Client: This site mixes oily helical surface with exposed acidic and basic side chains. How does a binder cover the former without stranding the latter? My target is ribonuclease VapC from Roseitalea porphyridii.

Target: MIVIDASVFNKLFLQEPDRELAVALFDTALRDQTPLLAPDLIVHEALAVALHYEVPSHVVFDLLEPFTDAGMRLLRPTRAVAGRAFAMAQGEGRPSLQDCIYHAVALVEGGTFVTADERHVRKTAHHGSVALLREWNGTAG

Starting nanobody: EVQLVESGGGLVQTGDSLRLSCAASGSYLYLPAMAWFRQAPGKQRELVARVLLVGSAKYADFAKVRFTISRDTAKQTVYLQMSSLRPEDTAVYYCAVKYDGRTYWGQGTQVTVSS

Computed backbone of the complex, before any changes:
């Protein structure tokens, strides 16, 4: 099971150096039927980035649709996830609550949060269930 | 808006190969999937294969062995390599994509396989 955030998803519509790593992650997950998860917050964060780069909003939904059709879950907030995220955000490094929500989904659901955000990984690696995209080798496939 | 142009159809013999092409044009072409469908006379249109932007492909059972779908993202073009063609493959082949929640279809290209 893999939890992804907007930093990984947005590489599907942005030309960034590590784009091919995100493409490989999604391709492998679909081929191996590895569950993909994200908080529904990912939609709003992807839309904010799309707005900034003047990408039409429908592109975010168009790119999500194959994954949700294949069983990717967009999760509403829960007490368990929120509680874990709050505890993490209050801890060492004061990671942002938004990033902690993604990480907390992975902790609660028993998966790995894969992100391109180096700062979050540095602050929170001791909690486990987190990996940096460029260090993610796709071994689950 | 998206426009799709198919090419590569024709009349061939049983056992022959054909390669179909479909080029997509339009603004902001982040096409998550490109697909081939076919429709034989008197039958409903059926999926042949589809390929995702991220590379994953799925095939109808009749196509799994004999057909290969691929795409060239730089050219926004999807291909269907058909081999070992049989009379049962005779149909109009349509390219399809989803864009902004709508399905767009090409005009189709005829494939006719004679005995």
């Amino acid at each position: 099971m893999i939890v992804i955030d907007a930093s990984v998803f947005n590489k599907l519509f942005l030309q960034e150096p590590d784009r091919e790593l995100a493409v490989a992650l999604f391709d492998t997950a679909l081929r191996d039927q590895t569950p993909l998860l994200a908080p529904d917050l990912i939609v709003h964060e992807a839309l904010a980035v799309a707005l900034h780069y003047e990408v039409p909003s429908h592109v975010v939904f168009d790119l999500l649709e194959p994954f949700t059709d294949a069983g990717m879950r967009l999760l509403r907030p829960t007490r368990a996830v929120a509680g874990r995220a709050f505890a993490m955000a209050q801890g060492e490094g004061r990671p942002s609550l938004q990033d902690c929500i993604y990480h907390a989904v992975a902790l609660v659901e028993g998966g790995t949060f894969v992100t391109a955000d180096e700062r979050h990984v540095r602050k929170t690696a001791h909690h486990g269930s987190v990996a940096l995209l460029r260090e993610w080798n796709g071994t689950a496939g | 808006e998206v426009q799709l142009v198919e090419s590569g159809g024709g009349l061939v013999q049983t056992g022959d190969s054909l390669r179909l092409s479909c080029a997509a044009s339009g603004s902001y072409l982040y096409l998550p999937a490109m697909a081939w469908f076919r429709q034989a006379p008197g039958k409903q249109r059926e999926l042949v294969a589809r390929v995702l932007l991220v590379g994953s492909a799925k095939y109808a059972d009749f196509a799994k062995v004999r057909f290969t779908i691929s795409r060239d993202t730089a050219k926004q073009t999807v291909y269907l390599q058909m081999s070992s063609l049989r009379p049962e493959d005779t149909a109009v082949y349509y390219c399809a994509v989803k864009y902004d929640g709508r399905t767009y279809w090409g005009q189709g290209t005829q494939v006719t396989v004679s005995s």

Consultant: It needs to match both kinds of chemistry. All structures and binding effects here are computed, not measured. Numbering is sequential along each chain, without an antibody scheme.

Initially, the binder's CDR1 places Y28 by target E54 and P56, Y30 against F13, V59 and L63, and P32 against D62 and P66. CDR2 meets the target around V23, D27, L30 and F67, while CDR3 reaches H58, D62 and E65. Each variant is compared with the reference, the best design so far.

Client: Rate Y30L/L53R/S56G/Y99R as positive, negative or null for affinity.

Consultant: Strongly negative, most likely, and no reliable pose emerges. The mutations remove Y30's ring from its hydrophobic patch, S56's hydroxyl from target D27 and Y99's ring from H58. They also put a charge where L53 grazes target L12, R19 and L63. Any could contribute.

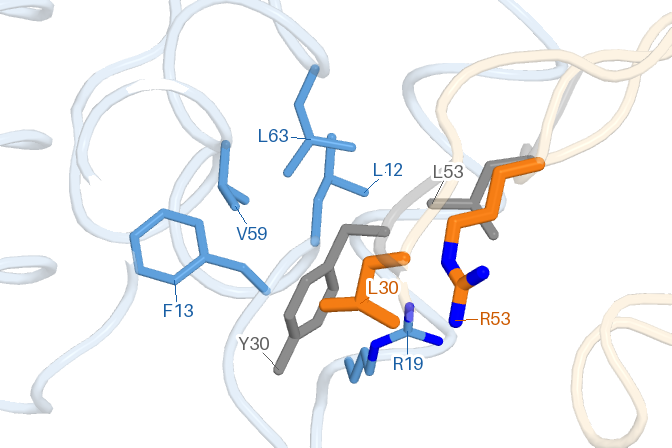
Y30L and L53R laid onto the earlier pose near target L12, F13, R19, V59 and L63, with old side chains gray, new ones orange and target residues blue. Dashes in these pictures mark polar contacts in a single prediction; the discussion ignores those that don't recur across predictions.

Client: What happens to binding with K58S?

Consultant: Predicted binding is roughly unchanged, so the reference stays. Neither lysine nor serine at this CDR2 position keeps steady contact with the target.

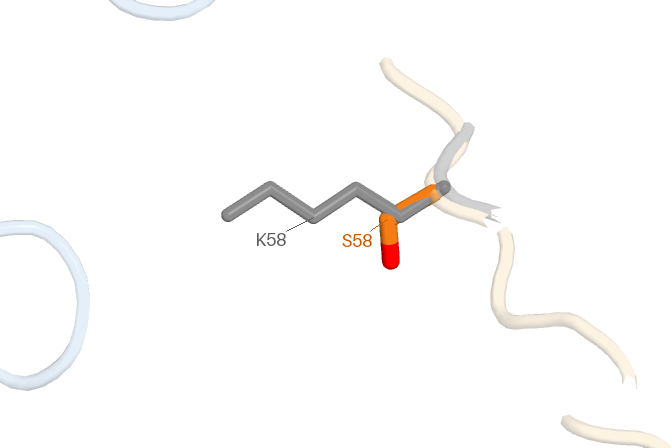
K58S, with no target residue close enough to draw.

Client: Does the S56T variant gain or lose affinity?

Consultant: It gains predicted affinity and becomes the reference. Like serine, threonine hydrogen-bonds to target D27 through backbone and side chain, and touches L30. Its extra methyl may fit that nonpolar neighbor better or steady CDR2.

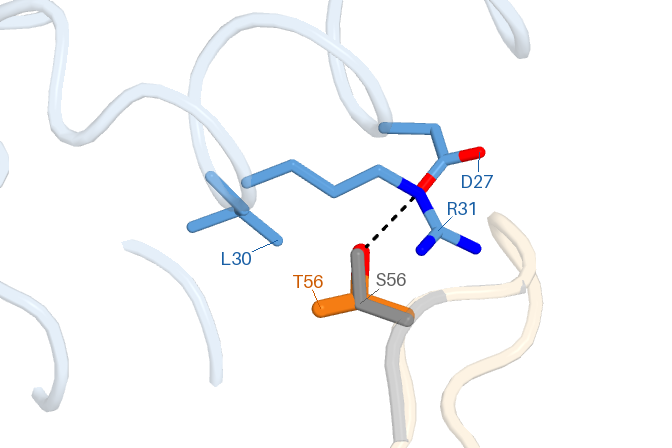
S56T beside target D27, L30 and R31.

Client: Would you expect L52Q to help engage the target?

Consultant: No, it should hinder engagement badly, leaving no dependable pose. Binder L52 in CDR2 rests against target P66, and a polar amide probably suits that nonpolar ring poorly.

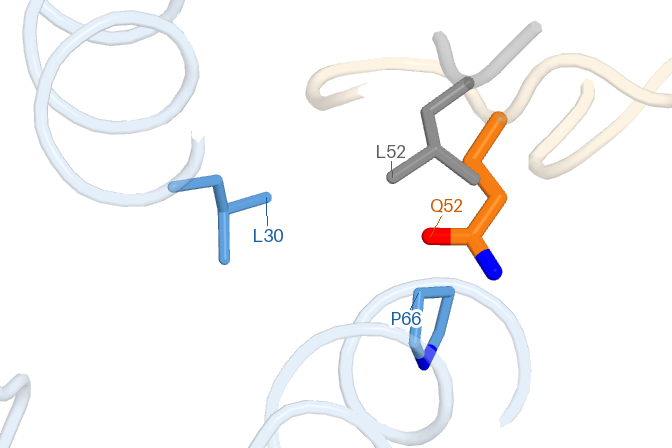
L52Q near target L30 and P66.

Client: Is binding worse or better with D100N?

Consultant: Worse, by prediction. Either residue at this CDR3 position touches target H58 and hydrogen-bonds to D62 through its backbone. Elsewhere, binder T56 loses its backbone bond to D27, but the local contacts don't explain the decline.

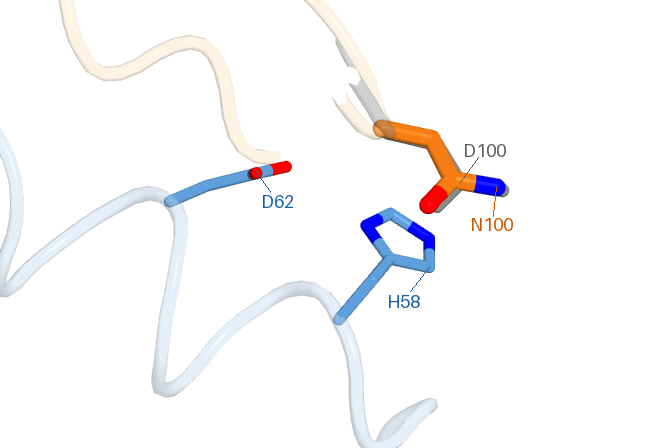
D100N beside target H58 and D62.

Client: Would Y30F/P32V/Y99L/G101N bind less well than the reference?

Consultant: Yes, far less well in the prediction, with no trustworthy pose. In the reference, Y30 touches target F13 and V59, P32 meets D62, L63 and P66, Y99 meets H58, and G101 brushes D62. CDR1 and CDR3 change together, so the cause is unresolved.

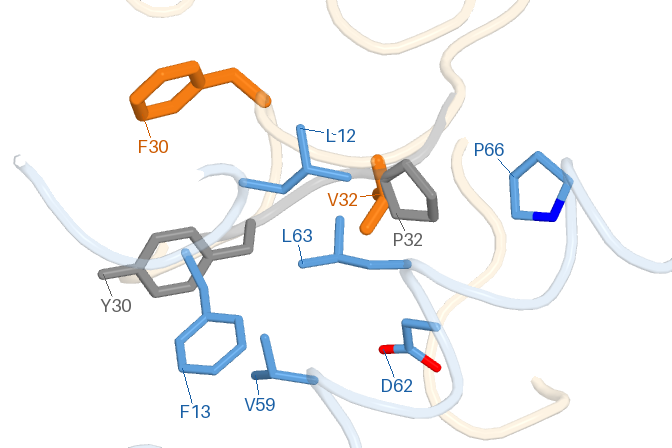
Y30F and P32V laid onto the earlier pose near target F13, V59, D62, L63 and P66.

Client: How do you rate Y30H/L52Y/V54K/D100G?

Consultant: Strongly negative for affinity, most likely. H30 still meets target F13 and V59, and Y52 adds L30 to its P66 contact. However, K54 gives up valine's contacts with F26 and F67, despite gaining A24 and a backbone bond to D27, and G100 loses H58. Putting lysine into a hydrophobic patch is a plausible cost, though it isn't isolated.

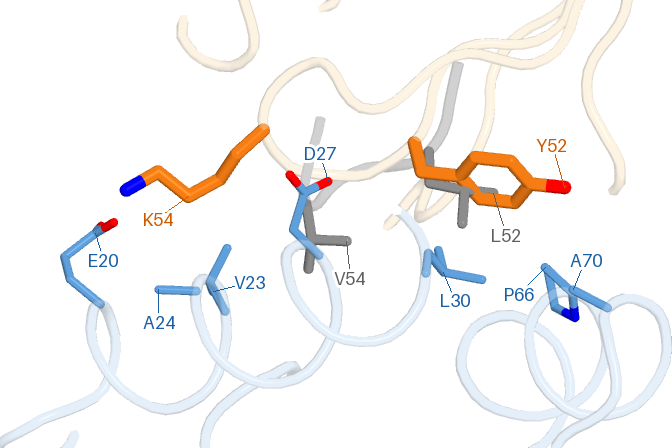
V54K and L52Y near target V23, A24, D27, L30 and P66, with the old binder laid onto the new pose.

Client: What happens if we go with Y99F?

Consultant: Predicted binding gets weaker. Both rings lie against target H58, so the contacts don't show why removing this CDR3 hydroxyl matters.

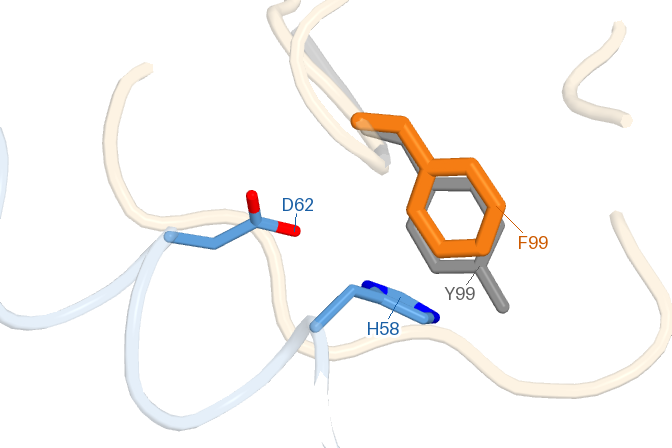
Y99F near target H58 and D62.

Client: Tell me whether P32A/T56S/A57E/D100E gains or loses affinity.

Consultant: It loses predicted affinity. Previously uninvolved, position 57 gains a salt bridge with target R31, and E100 keeps aspartate's contacts. But A32 loses proline's hold on D62, L63 and P66, and S56 retains only the backbone bond to D27 and the L30 contact. Binder Y30 also leaves F13 and V59, and K98 loses its bridge to E65. The new ion pair apparently cannot compensate.

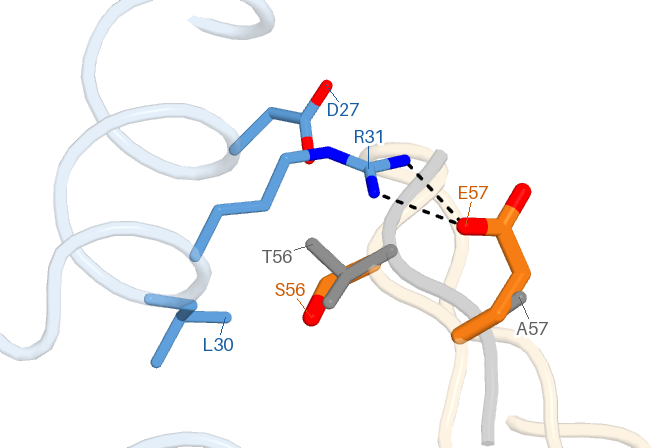
T56S and A57E beside target D27, L30 and R31.

Client: Should G101Y help the binder engage?

Consultant: No, it should hinder it severely, and the pose becomes uncertain. G101 only skims target D62. This part of CDR3 may lack room for a side chain or need glycine's backbone freedom, which would also fit the earlier variant containing G101N.

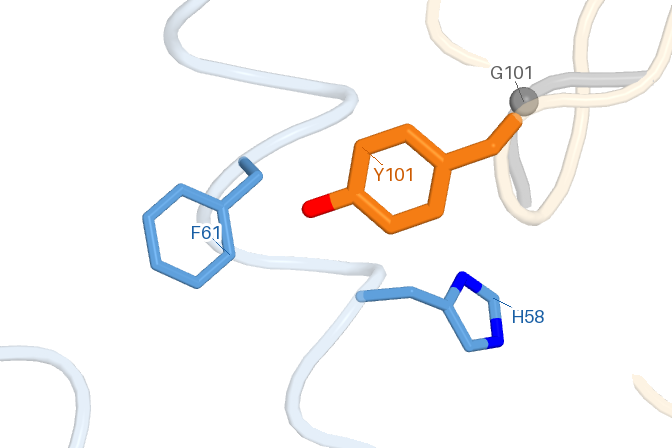
G101Y near target H58 and F61.

Client: Is binding worse or better with A33P?

Consultant: Better, as modelled, making this the reference. Alanine has no steady contact, whereas proline settles against target P66. Binder P32 and L52 release P66, and P32 also leaves D62, while L31 gains V23 and L53 gains F26 and D27. Proline may stiffen CDR1 in a shape that seats the neighboring loop differently.

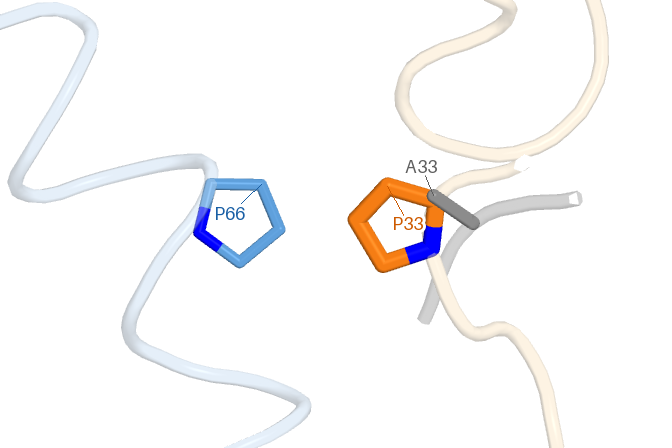
A33P beside target P66.

Client: Would Y30D/P32A/L53V/K98R bind less well than that?

Consultant: No, it is predicted to bind better and becomes the reference. D30 abandons tyrosine's contacts with target F13, V55 and V59, but binder L31 picks up F13, and Y28 picks up V55 and V59. V53 moves from F26, D27 and F67 to L63, A32 grazes D62, and R98 preserves the E65 salt bridge. Binder V54 and G55 lose backbone bonds to D27. Neighbors seem to cover for the missing ring, though no single mutation can take credit.

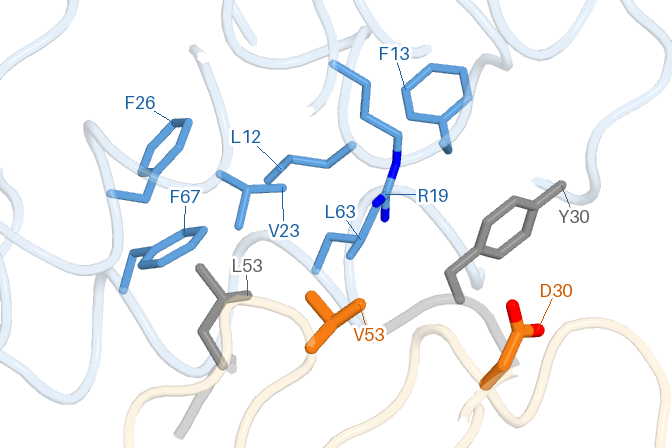
L53V and Y30D near target F13, R19, F26, L63 and F67.

Client: Rate V54M for affinity.

Consultant: Negative, most likely. Valine in CDR2 contacts target L12, V23, F26, D27 and F67, while methionine loses L12 and F26. Since lysine here also loses F26, a compact, branched side chain probably fits better than a long one.

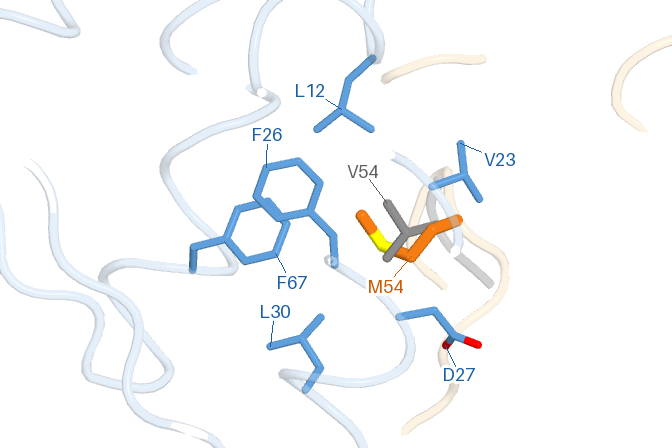
V54M among target L12, V23, F26, D27, L30 and F67.

Client: What does Y28R do to binding?

Consultant: It weakens in the prediction. The CDR1 tyrosine covers target V55, P56 and V59, while arginine keeps only V59 and gains no salt bridge. A broad ring seems better suited to that nonpolar edge.

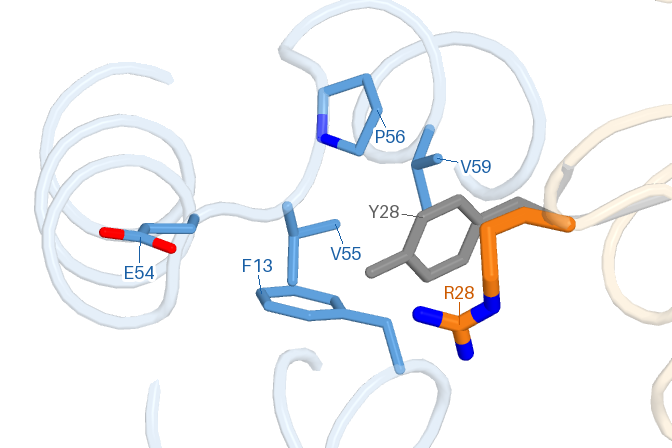
Y28R near target E54, V55, P56 and V59.

Client: Does A32Y/G55K/T56V/Y99S gain or lose affinity?

Consultant: It gains predicted affinity and becomes the reference. Where alanine only grazes target D62, Y32 hydrogen-bonds to it and lies against both D62 and L63. K55 turns glycine's faint D27 contact into close packing and a backbone bond. V56 gives up threonine's hydrogen bond but spans D27, L30 and R31, while S99 largely releases H58.

Elsewhere, binder D30 forms a salt bridge with R19, L31 trades F13 for L12 and V23, L52 leaves P66, and V53 leaves L63. The gain belongs to the whole set.

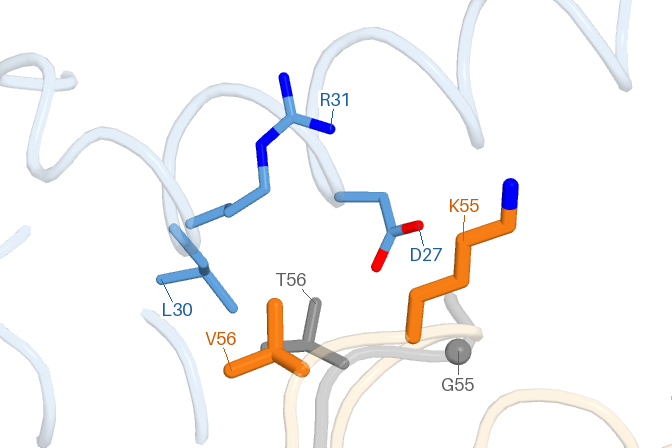
T56V and G55K beside target D27, L30 and R31.

Client: Would you expect Y32R to help engagement?

Consultant: No, it should hinder it. Arginine makes a salt bridge with target D62 but loses L63, and binder Y28 slips off P56. Tyrosine probably does better by serving the acid and its hydrophobic neighbor at once.

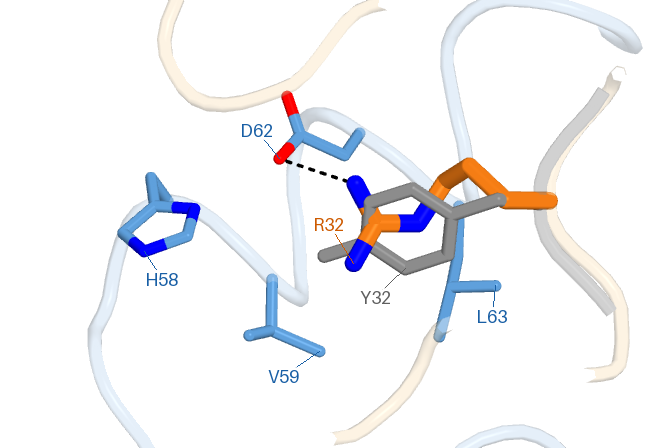
Y32R near target H58, V59, D62 and L63.

Client: Which design comes out best overall?

Consultant: The one carrying Y30D/P32Y/A33P/L53V/G55K/S56V/K98R/Y99S. It is predicted to bind far better than the start, with a confidently modelled interface.

Final sequence: EVQLVESGGGLVQTGDSLRLSCAASGSYLDLYPMAWFRQAPGKQRELVARVLVVKVAKYADFAKVRFTISRDTAKQTVYLQMSSLRPEDTAVYYCAVRSDGRTYWGQGTQVTVSS

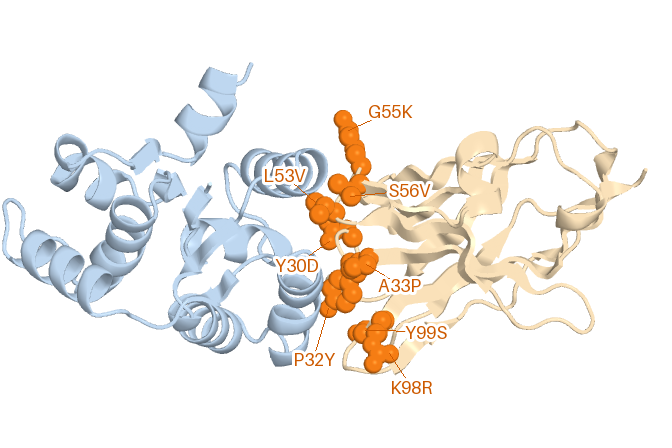
The final complex, with the target pale blue, the binder pale orange and side chains that differ from the start as orange spheres.

Client: So what does this target want from a binder?

Consultant: The predictions favor nonpolar coverage with polar partners alongside. In CDR1, that means aromatic Y28 over target V55, P56 and V59, hydrophobic L31 against L12 and V23, and P33 against P66. Y32 serves both D62 and L63, and acidic D30 pairs with R19.

In CDR2, they favor leucine at 52, finally against target L30, and compact, branched residues at 53, 54 and 56. V53 meets D27 and F67, V56 spans D27, L30 and R31, and the backbones of V54 and K55 hydrogen-bond to D27. In CDR3, they favor keeping D100 by H58 and D62, with glycine at 101.

They disfavor arginine replacing the rings at 28 or 32, glutamine at 52, long side chains at 54, asparagine at 100, bulk at 101, and phenylalanine replacing tyrosine at 99. A new salt bridge is not enough in these models when surrounding packing is lost.